The target is the Rap1a immunity protein domain-containing protein from Mesorhizobium.

Target sequence: MRAKSVTASALLMLSTLSAQAGFFTGNELHGFCTGQGSFALAYIMGAADTINIDILGIDKKTGQKFEQQRFICVPPGATGGQVRDVACKYLSDHPEDRQLPATWLVYRALLIAWPCAQ

Starting minibinder sequence: MSEKEKYKILKNAIEIAGEDFPKVEVKGLFRSFVYAAIGSDPNTPYLRAENYEELEKILENSKNEEGADAAFDVLLSTEAGRELVRRAKEKM

Co-folded model of the target and the binder:
Amino acid sequence: MRAKSVTASALLMLSTLSAQAGFFTGNELHGFCTGQGSFALAYIMGAADTINIDILGIDKKTGQKFEQQRFICVPPGATGGQVRDVACKYLSDHPEDRQLPATWLVYRALLIAWPCAQ
Amino acid sequence: MSEKEKYKILKNAIEIAGEDFPKVEVKGLFRSFVYAAIGSDPNTPYLRAENYEELEKILENSKNEEGADAAFDVLLSTEAGRELVRRAKEKM
């Protein structure tokens, strides 16, 4: 009896889950964009908030590198649907990137559309 | 299954996801469920959600069946999401 073969099988199954580099990929988010637009809206708004508040926005006043190219400046009056449409269009236009984490693609799409002035 | 039970399962799923996935993904998923729970309207102005305790109350108290169903449909469409929902139900 070899514990090695049992653990290898369990590790391979856990590795495939970890290999997604996040909970959802761009392929899955693209699917939400085309089939479940209400959840795509909710997900994209949640991702944008998390990126701007919890990861990149902590040092808003002093973070020169965040303000230069890493902050997304959504225009006044933009709606959640508009934000969703920007991210979903990026996914539609960039199938070569869909294997990447969905949060990274949302960030990239919004940064391209609405970079903060610097 | 009631809306309350659905949102409790979704909250359990977020807690379990924290065992397997990076913190940024788990926080994004949590906020996404909160937005679904308030019935995200594409015409609603984009708002930023900063207060986690308030967001937890919104998720736990939601009665928006369409939002809960949408979150479940999305999770159930992926292998990782199906396993997550299964584990979340066991904690009920």
């Amino acid at each position: 009896m070899r514990a090695k073969s049992v653990t290898a099988s369990a590790l391979l199954m856990l590795s495939t889950l970890s290999a997604q580099a996040g909970f959802f990929t761009g392929n899955e988010l693209h699917g939400f964009c085309t089939g479940q637009g209400s959840f795509a809206l909710a997900y994209i708004m949640g991702a944008a908030d998390t990126i701007n508040i919890d990861i990149l926005g902590i040092d808003k006043k002093t973070g020169q590198k965040f303000e230069q190219q890493r902050f997304i400046c959504v225009p006044p009056g933009a709606t959640g649907g508009q934000v969703r449409d920007v991210a979903c269009k990026y996914l539609s236009d960039h199938p070569e990137d869909r294997q990447l984490p969905a949060t990274w693609l949302v960030y990239r799409a919004l940064l391209i559309a609405w970079p903060c002035a610097q | 299954m009631s809306e309350k039970e659905k949102y409790k399962i979704l909250k359990n799923a977020i807690e379990i996801a924290g065992e397997d996935f990076p913190k940024v993904e788990v926080k994004g998923l949590f906020r996404s469920f909160v937005y679904a729970a308030i019935g995200s309207d594409p015409n609603t102005p984009y708002l930023r959600a900063e207060n986690y305790e308030e967001l937890e109350k919104i998720l736990e108290n939601s009665k928006n069946e369409e939002g809960a169903d949408a979150a479940f449909d999305v999770l159930l469409s992926t292998e990782a999401g199906r396993e997550l929902v299964r584990r979340a139900k066991e904690k009920m």

All structures and outcomes here are computed predictions, not experimental measurements.

## Variant 1: position 28

Is mutating the binder's glycine 28 to valine an upgrade over the starting design?

Prediction: Yes, a large one. Gly28, in helix 2, offers only a backbone hydrogen bond to target Thr50. Valine instead nestles against target Tyr43, Ala47, Thr50 and Thr103, probably filling space that glycine leaves empty. This variant becomes the running best.

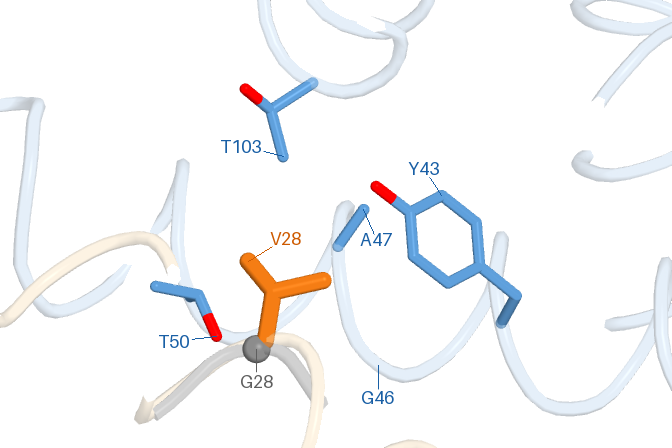
Glycine 28 to valine, with the old residue gray, the new orange, and target Tyr43, Ala47, Thr50 and Thr103 blue. Here and below, any dashes link polar atoms that lie close in one sampled model; the description keeps to bonds found in a majority of the models.

## Variant 2: positions 21, 27, 75

Are phenylalanine 21 to lysine, lysine 27 to arginine and leucine 75 to phenylalanine likely to hurt the interaction?

Prediction: Yes, badly. Lys21 still meets target Gly22 and Phe23, but Arg27 loses lysine's salt bridge to target Asp54, and Phe75 loses leucine's packing against target Phe23. Any of the three could contribute.

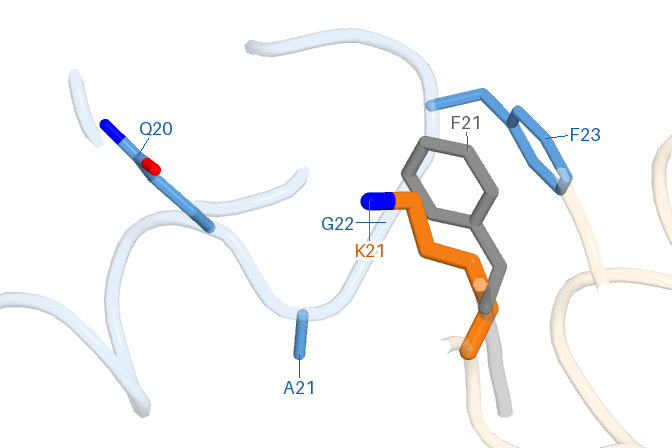
Phenylalanine 21 to lysine, beside target Gly22 and Phe23.

## Variant 3: position 48

What's the binding outcome of arginine 48 to glycine?

Prediction: A large reduction. This loop residue's backbone hydrogen bond to target Asp49 fades to a glancing contact. Glycine may leave the loop too flexible to hold it.

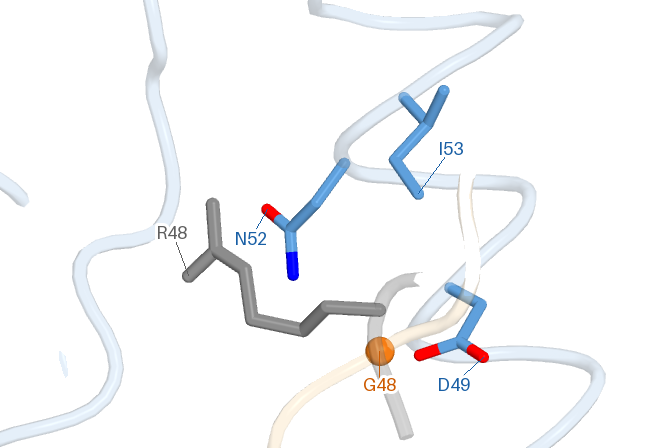
Arginine 48 to glycine, near target Asp49, Asn52 and Ile53.

## Variant 4: position 29

Assuming the leucine 29 to serine variant were built, would it beat the running best?

Prediction: Probably not; it would fall far short. Leu29 rests against target Phe23, and with serine no reliable binding pose emerges. A small polar side chain presumably cannot cover that ring.

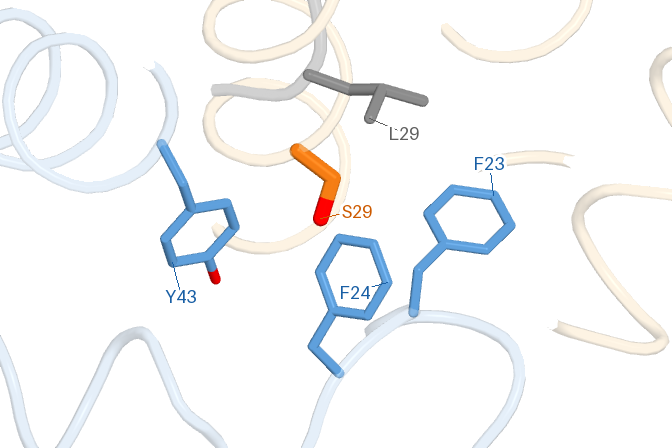
Leucine 29 to serine, with target Phe23, Phe24 and Tyr43.

## Variant 5: position 21

Is phenylalanine 21 to valine an upgrade?

Prediction: No, it's a steep downgrade. Valine still contacts target Gly22 and Phe23, though binder Arg48 loses its bond to target Asp49. Lysine keeps the same local contacts in another poor variant, suggesting that the broad aromatic surface matters.

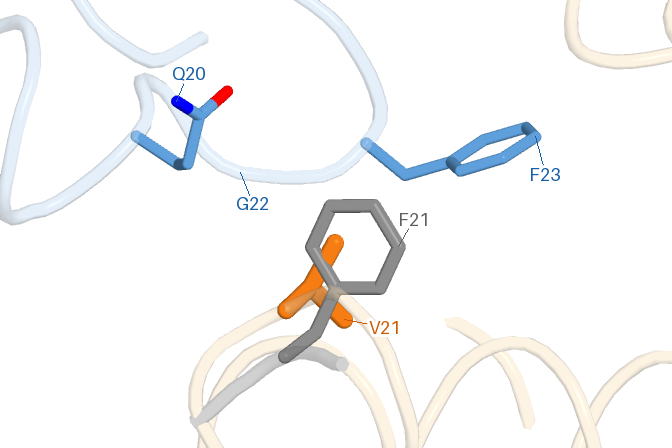
Phenylalanine 21 to valine, beside target Gln20, Gly22 and Phe23.

## Variant 6: positions 52, 71, 75

Would tyrosine 52 to phenylalanine, alanine 71 to proline and leucine 75 to histidine hurt binding?

Prediction: Yes, severely. In the running best, Tyr52 grazes target Asp54, while Ala71 and Leu75 lie against target Phe39 and Phe23, respectively. The variant cannot be placed with confidence. Proline may distort helix 4, and histidine may be too polar, but neither is tested alone.

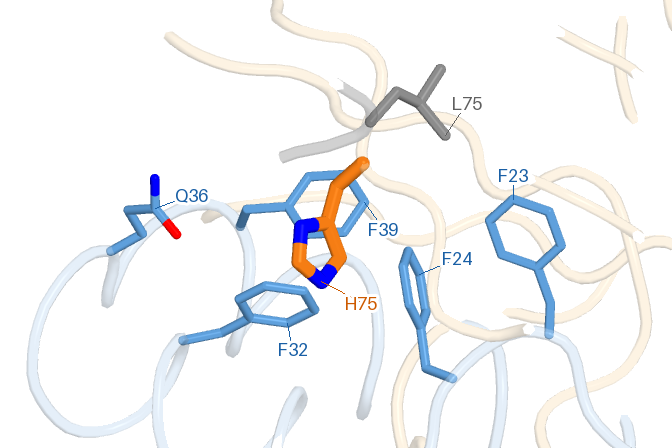
Leucine 75 to histidine, laid onto the earlier pose near target Phe23, Phe24 and Phe39.

## Variant 7: positions 31, 36, 40

What comes of arginine 31 to glutamine, alanine 36 to isoleucine and serine 40 to tryptophan?

Prediction: A large reduction in binding. Ile36 gains packing against target Phe39 and Ala42, and Trp40 against target Leu41. However, Gln31 gives up arginine's hydrogen bond to target Thr50 and salt bridge to Asp54. That loss may outweigh the gains, or the added bulk may fit poorly.

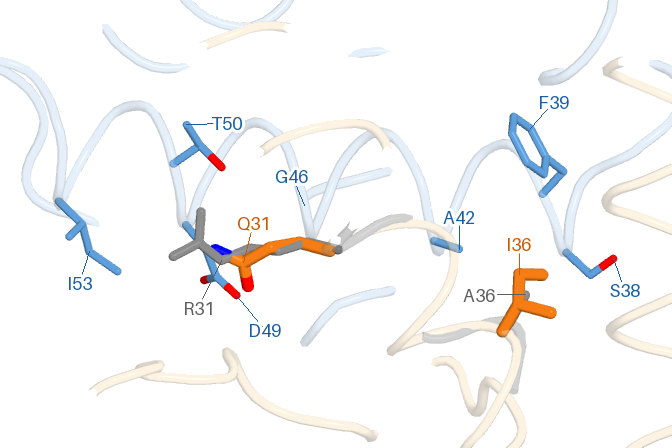
Arginine 31 to glutamine and alanine 36 to isoleucine, with target Phe39, Ala42, Asp49 and Thr50.

## Variant 8: positions 25, 35, 39

Would a variant with glutamate 25 to proline, tyrosine 35 to phenylalanine and glycine 39 to alanine beat the running best?

Prediction: Probably not; it would trail far behind. No dependable pose emerges. The mutations remove the groups through which Glu25 and Tyr35 hydrogen-bond to target Thr103 and Asp49, and proline may disturb helix 2. Binder Gly39 has no stable contact to lose.

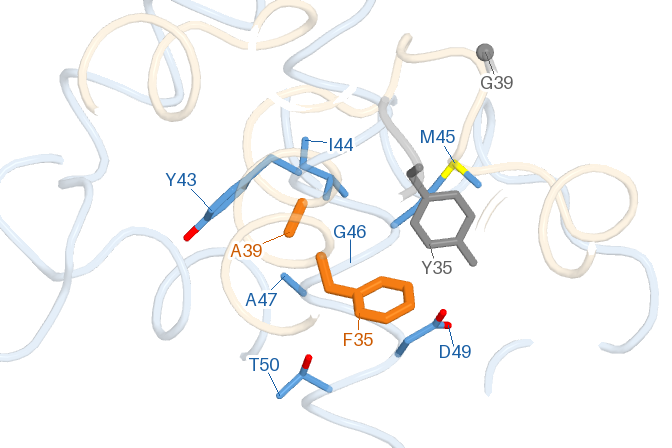
Tyrosine 35 to phenylalanine and glycine 39 to alanine, laid onto the earlier pose near target Met45, Gly46 and Asp49.

## Variant 9: position 75

Is leucine 75 to valine an upgrade?

Prediction: No, it's a major downgrade. Valine only brushes target Phe23, where leucine sits snugly. Binder Ala80 also loses that ring, and Arg48 its bond to target Asp49. Hydrophobicity without reach seems insufficient.

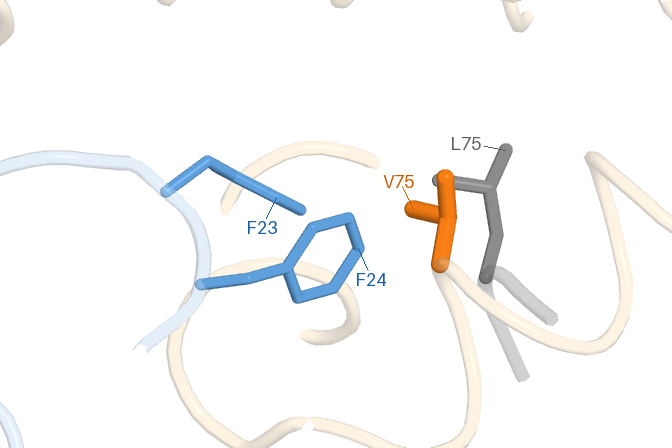
Leucine 75 to valine, beside target Phe23 and Phe24.

## Variant 10: position 41

Is aspartate 41 to methionine likely to hurt the interaction?

Prediction: No, it probably stays about the same. Either loop residue merely skims target Leu41, which may explain the indifference. Asp41 stays.

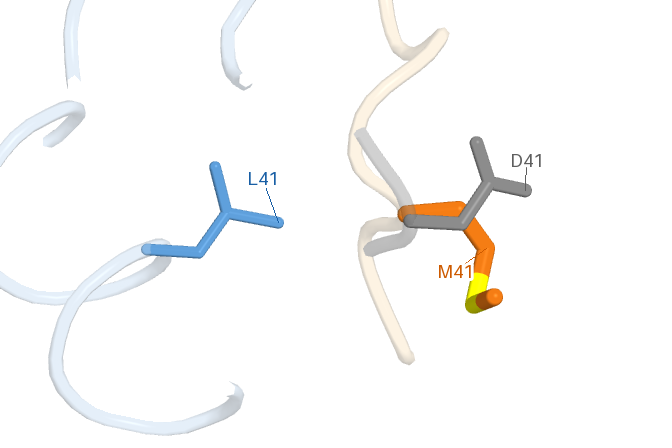
Aspartate 41 to methionine, near target Leu41.

## Variant 11: positions 48, 73, 78

What's the binding outcome of arginine 48 to lysine, aspartate 73 to tyrosine and threonine 78 to histidine?

Prediction: A large reduction. Tyr73 gains a hydrogen bond to target Gln36, and His78 bonds to target Glu28, which threonine only leans against. But Lys48 loses the backbone bond to target Asp49, and binder Glu50 leaves target Ile53. As with glycine, replacing Arg48 may unsettle the loop, though this variant cannot isolate that.

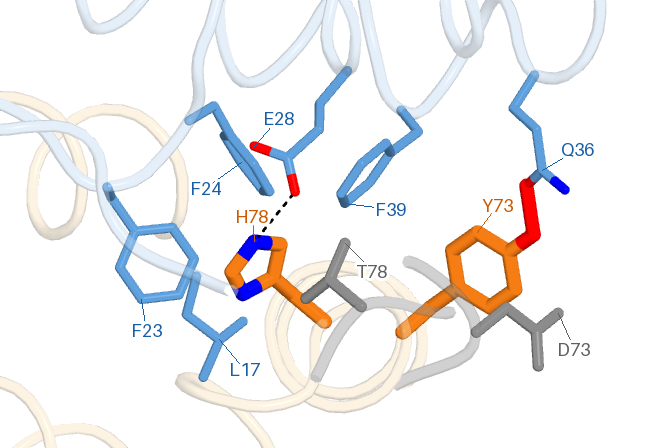
Threonine 78 to histidine and aspartate 73 to tyrosine, with target Phe23, Phe24, Glu28 and Gln36.

## Variant 12: positions 40, 42, 46

If built, would a variant with serine 40 to alanine, proline 42 to aspartate and tyrosine 46 to leucine beat the running best?

Prediction: Most likely, yes. Leu46 keeps tyrosine's contact with target Val74 and trades Asp49 for nonpolar Met45 and Ala48. Asp42 adds a salt bridge to target Arg84, while Ala40, like serine, makes little contact. Binder Arg48 also gains a hydrogen bond to the target's Val74 backbone. All three mutations enter the running best, their individual shares unresolved here.

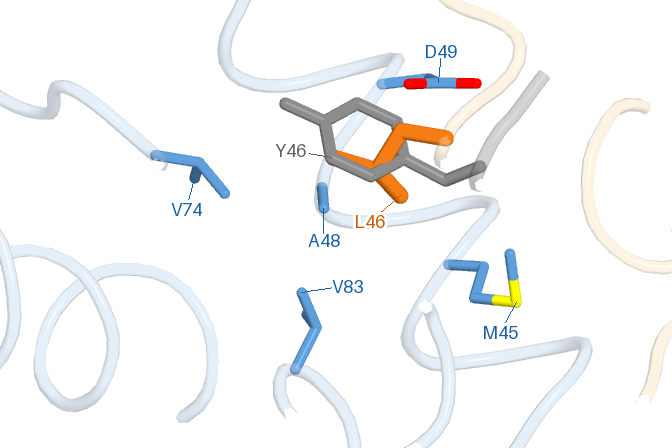
Tyrosine 46 to leucine, among target Met45, Ala48, Asp49 and Val74.

## Variant 13: positions 25, 32, 49

Are glutamate 25 to histidine, serine 32 to arginine and alanine 49 to arginine an upgrade?

Prediction: No, they're a large downgrade. The arginines add packing against target Phe39, Ala42 and Ile53, but His25 loses glutamate's hydrogen bonds to target Thr103 and the Phe23 backbone. Binder Tyr52 also loses a bond to target Asp54. Extra packing apparently fails to compensate.

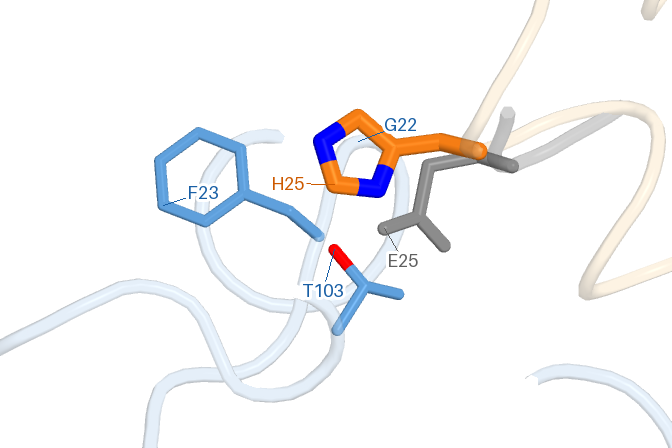
Glutamate 25 to histidine near target Gly22, Phe23 and Thr103, with the old binder laid onto the new pose.

## Variant 14: position 42

Is aspartate 42 to proline likely to hurt binding?

Prediction: No, it probably changes little. Proline gives up the salt bridge to target Arg84, but packs against target Leu41 and keeps the backbone bonds to Thr79 and Gly81. The salt bridge therefore looks dispensable. The running best keeps Asp42.

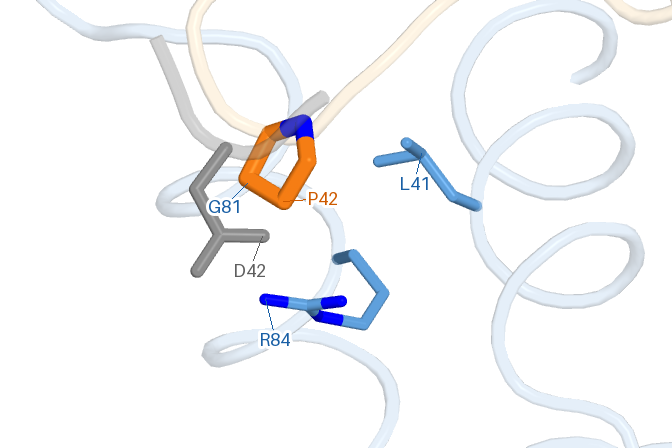
Aspartate 42 to proline, with target Leu41, Gly81 and Arg84.

## Variant 15: position 49

What does alanine 49 to isoleucine do to binding?

Prediction: It reduces it. Like alanine, isoleucine only grazes target Ile53. Elsewhere, binder Glu25 loses its bond to the target's Phe23 backbone, and Arg31 swaps packing for a hydrogen bond at target Thr50. The local contacts don't explain the decline.

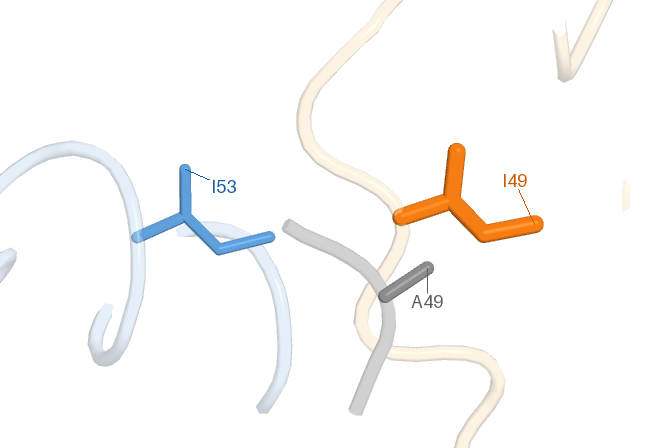
Alanine 49 to isoleucine near target Ile53, with the old binder laid onto the new pose.

## Variant 16: position 46

Assuming the leucine 46 to tyrosine variant were built, would it beat the running best?

Prediction: Probably not; it would fall short. Tyrosine still meets target Met45 and Ala48, but both it and binder Arg48 lose their hold on target Val74. This lone reversal suggests that compact leucine fits better and contributes to variant 12's gain.

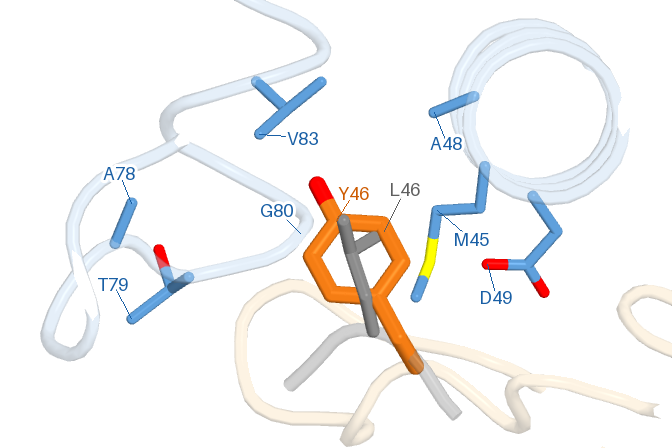
Leucine 46 to tyrosine, among target Met45, Ala48, Asp49 and Val83.

## What the target wants

The best design is variant 12, predicted to bind far better than the start. It carries glycine 28 to valine, serine 40 to alanine, proline 42 to aspartate and tyrosine 46 to leucine.

Final sequence: MSEKEKYKILKNAIEIAGEDFPKVEVKVLFRSFVYAAIGADDNTPLLRAENYEELEKILENSKNEEGADAAFDVLLSTEAGRELVRRAKEKM

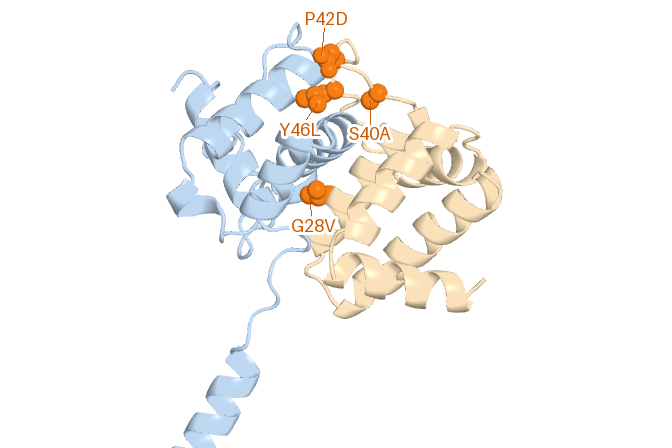
The final complex, with the target pale blue, the binder pale orange and the mutated side chains as orange spheres.

The predictions favor surrounding target Phe23 with large hydrophobic side chains: binder Phe21, Leu29 and Leu75. They also prefer valine to glycine at binder position 28, against the target helix, and leucine to tyrosine at 46.

Among the binder's polar residues, they favor keeping Arg48. Glu25, Arg31 and Tyr35, which bond to target Thr103, Asp54 and Asp49 respectively, also look worth keeping, though that evidence comes from combined mutations. Binder positions 41 and 42 tolerate the alternatives tried, with the backbone bonds at 42 preserved.

The predictions discourage shrinking the hydrophobic anchors, trading established polar bonds for bulk, enlarging binder Ala49 and, more tentatively, putting proline in the interface helices.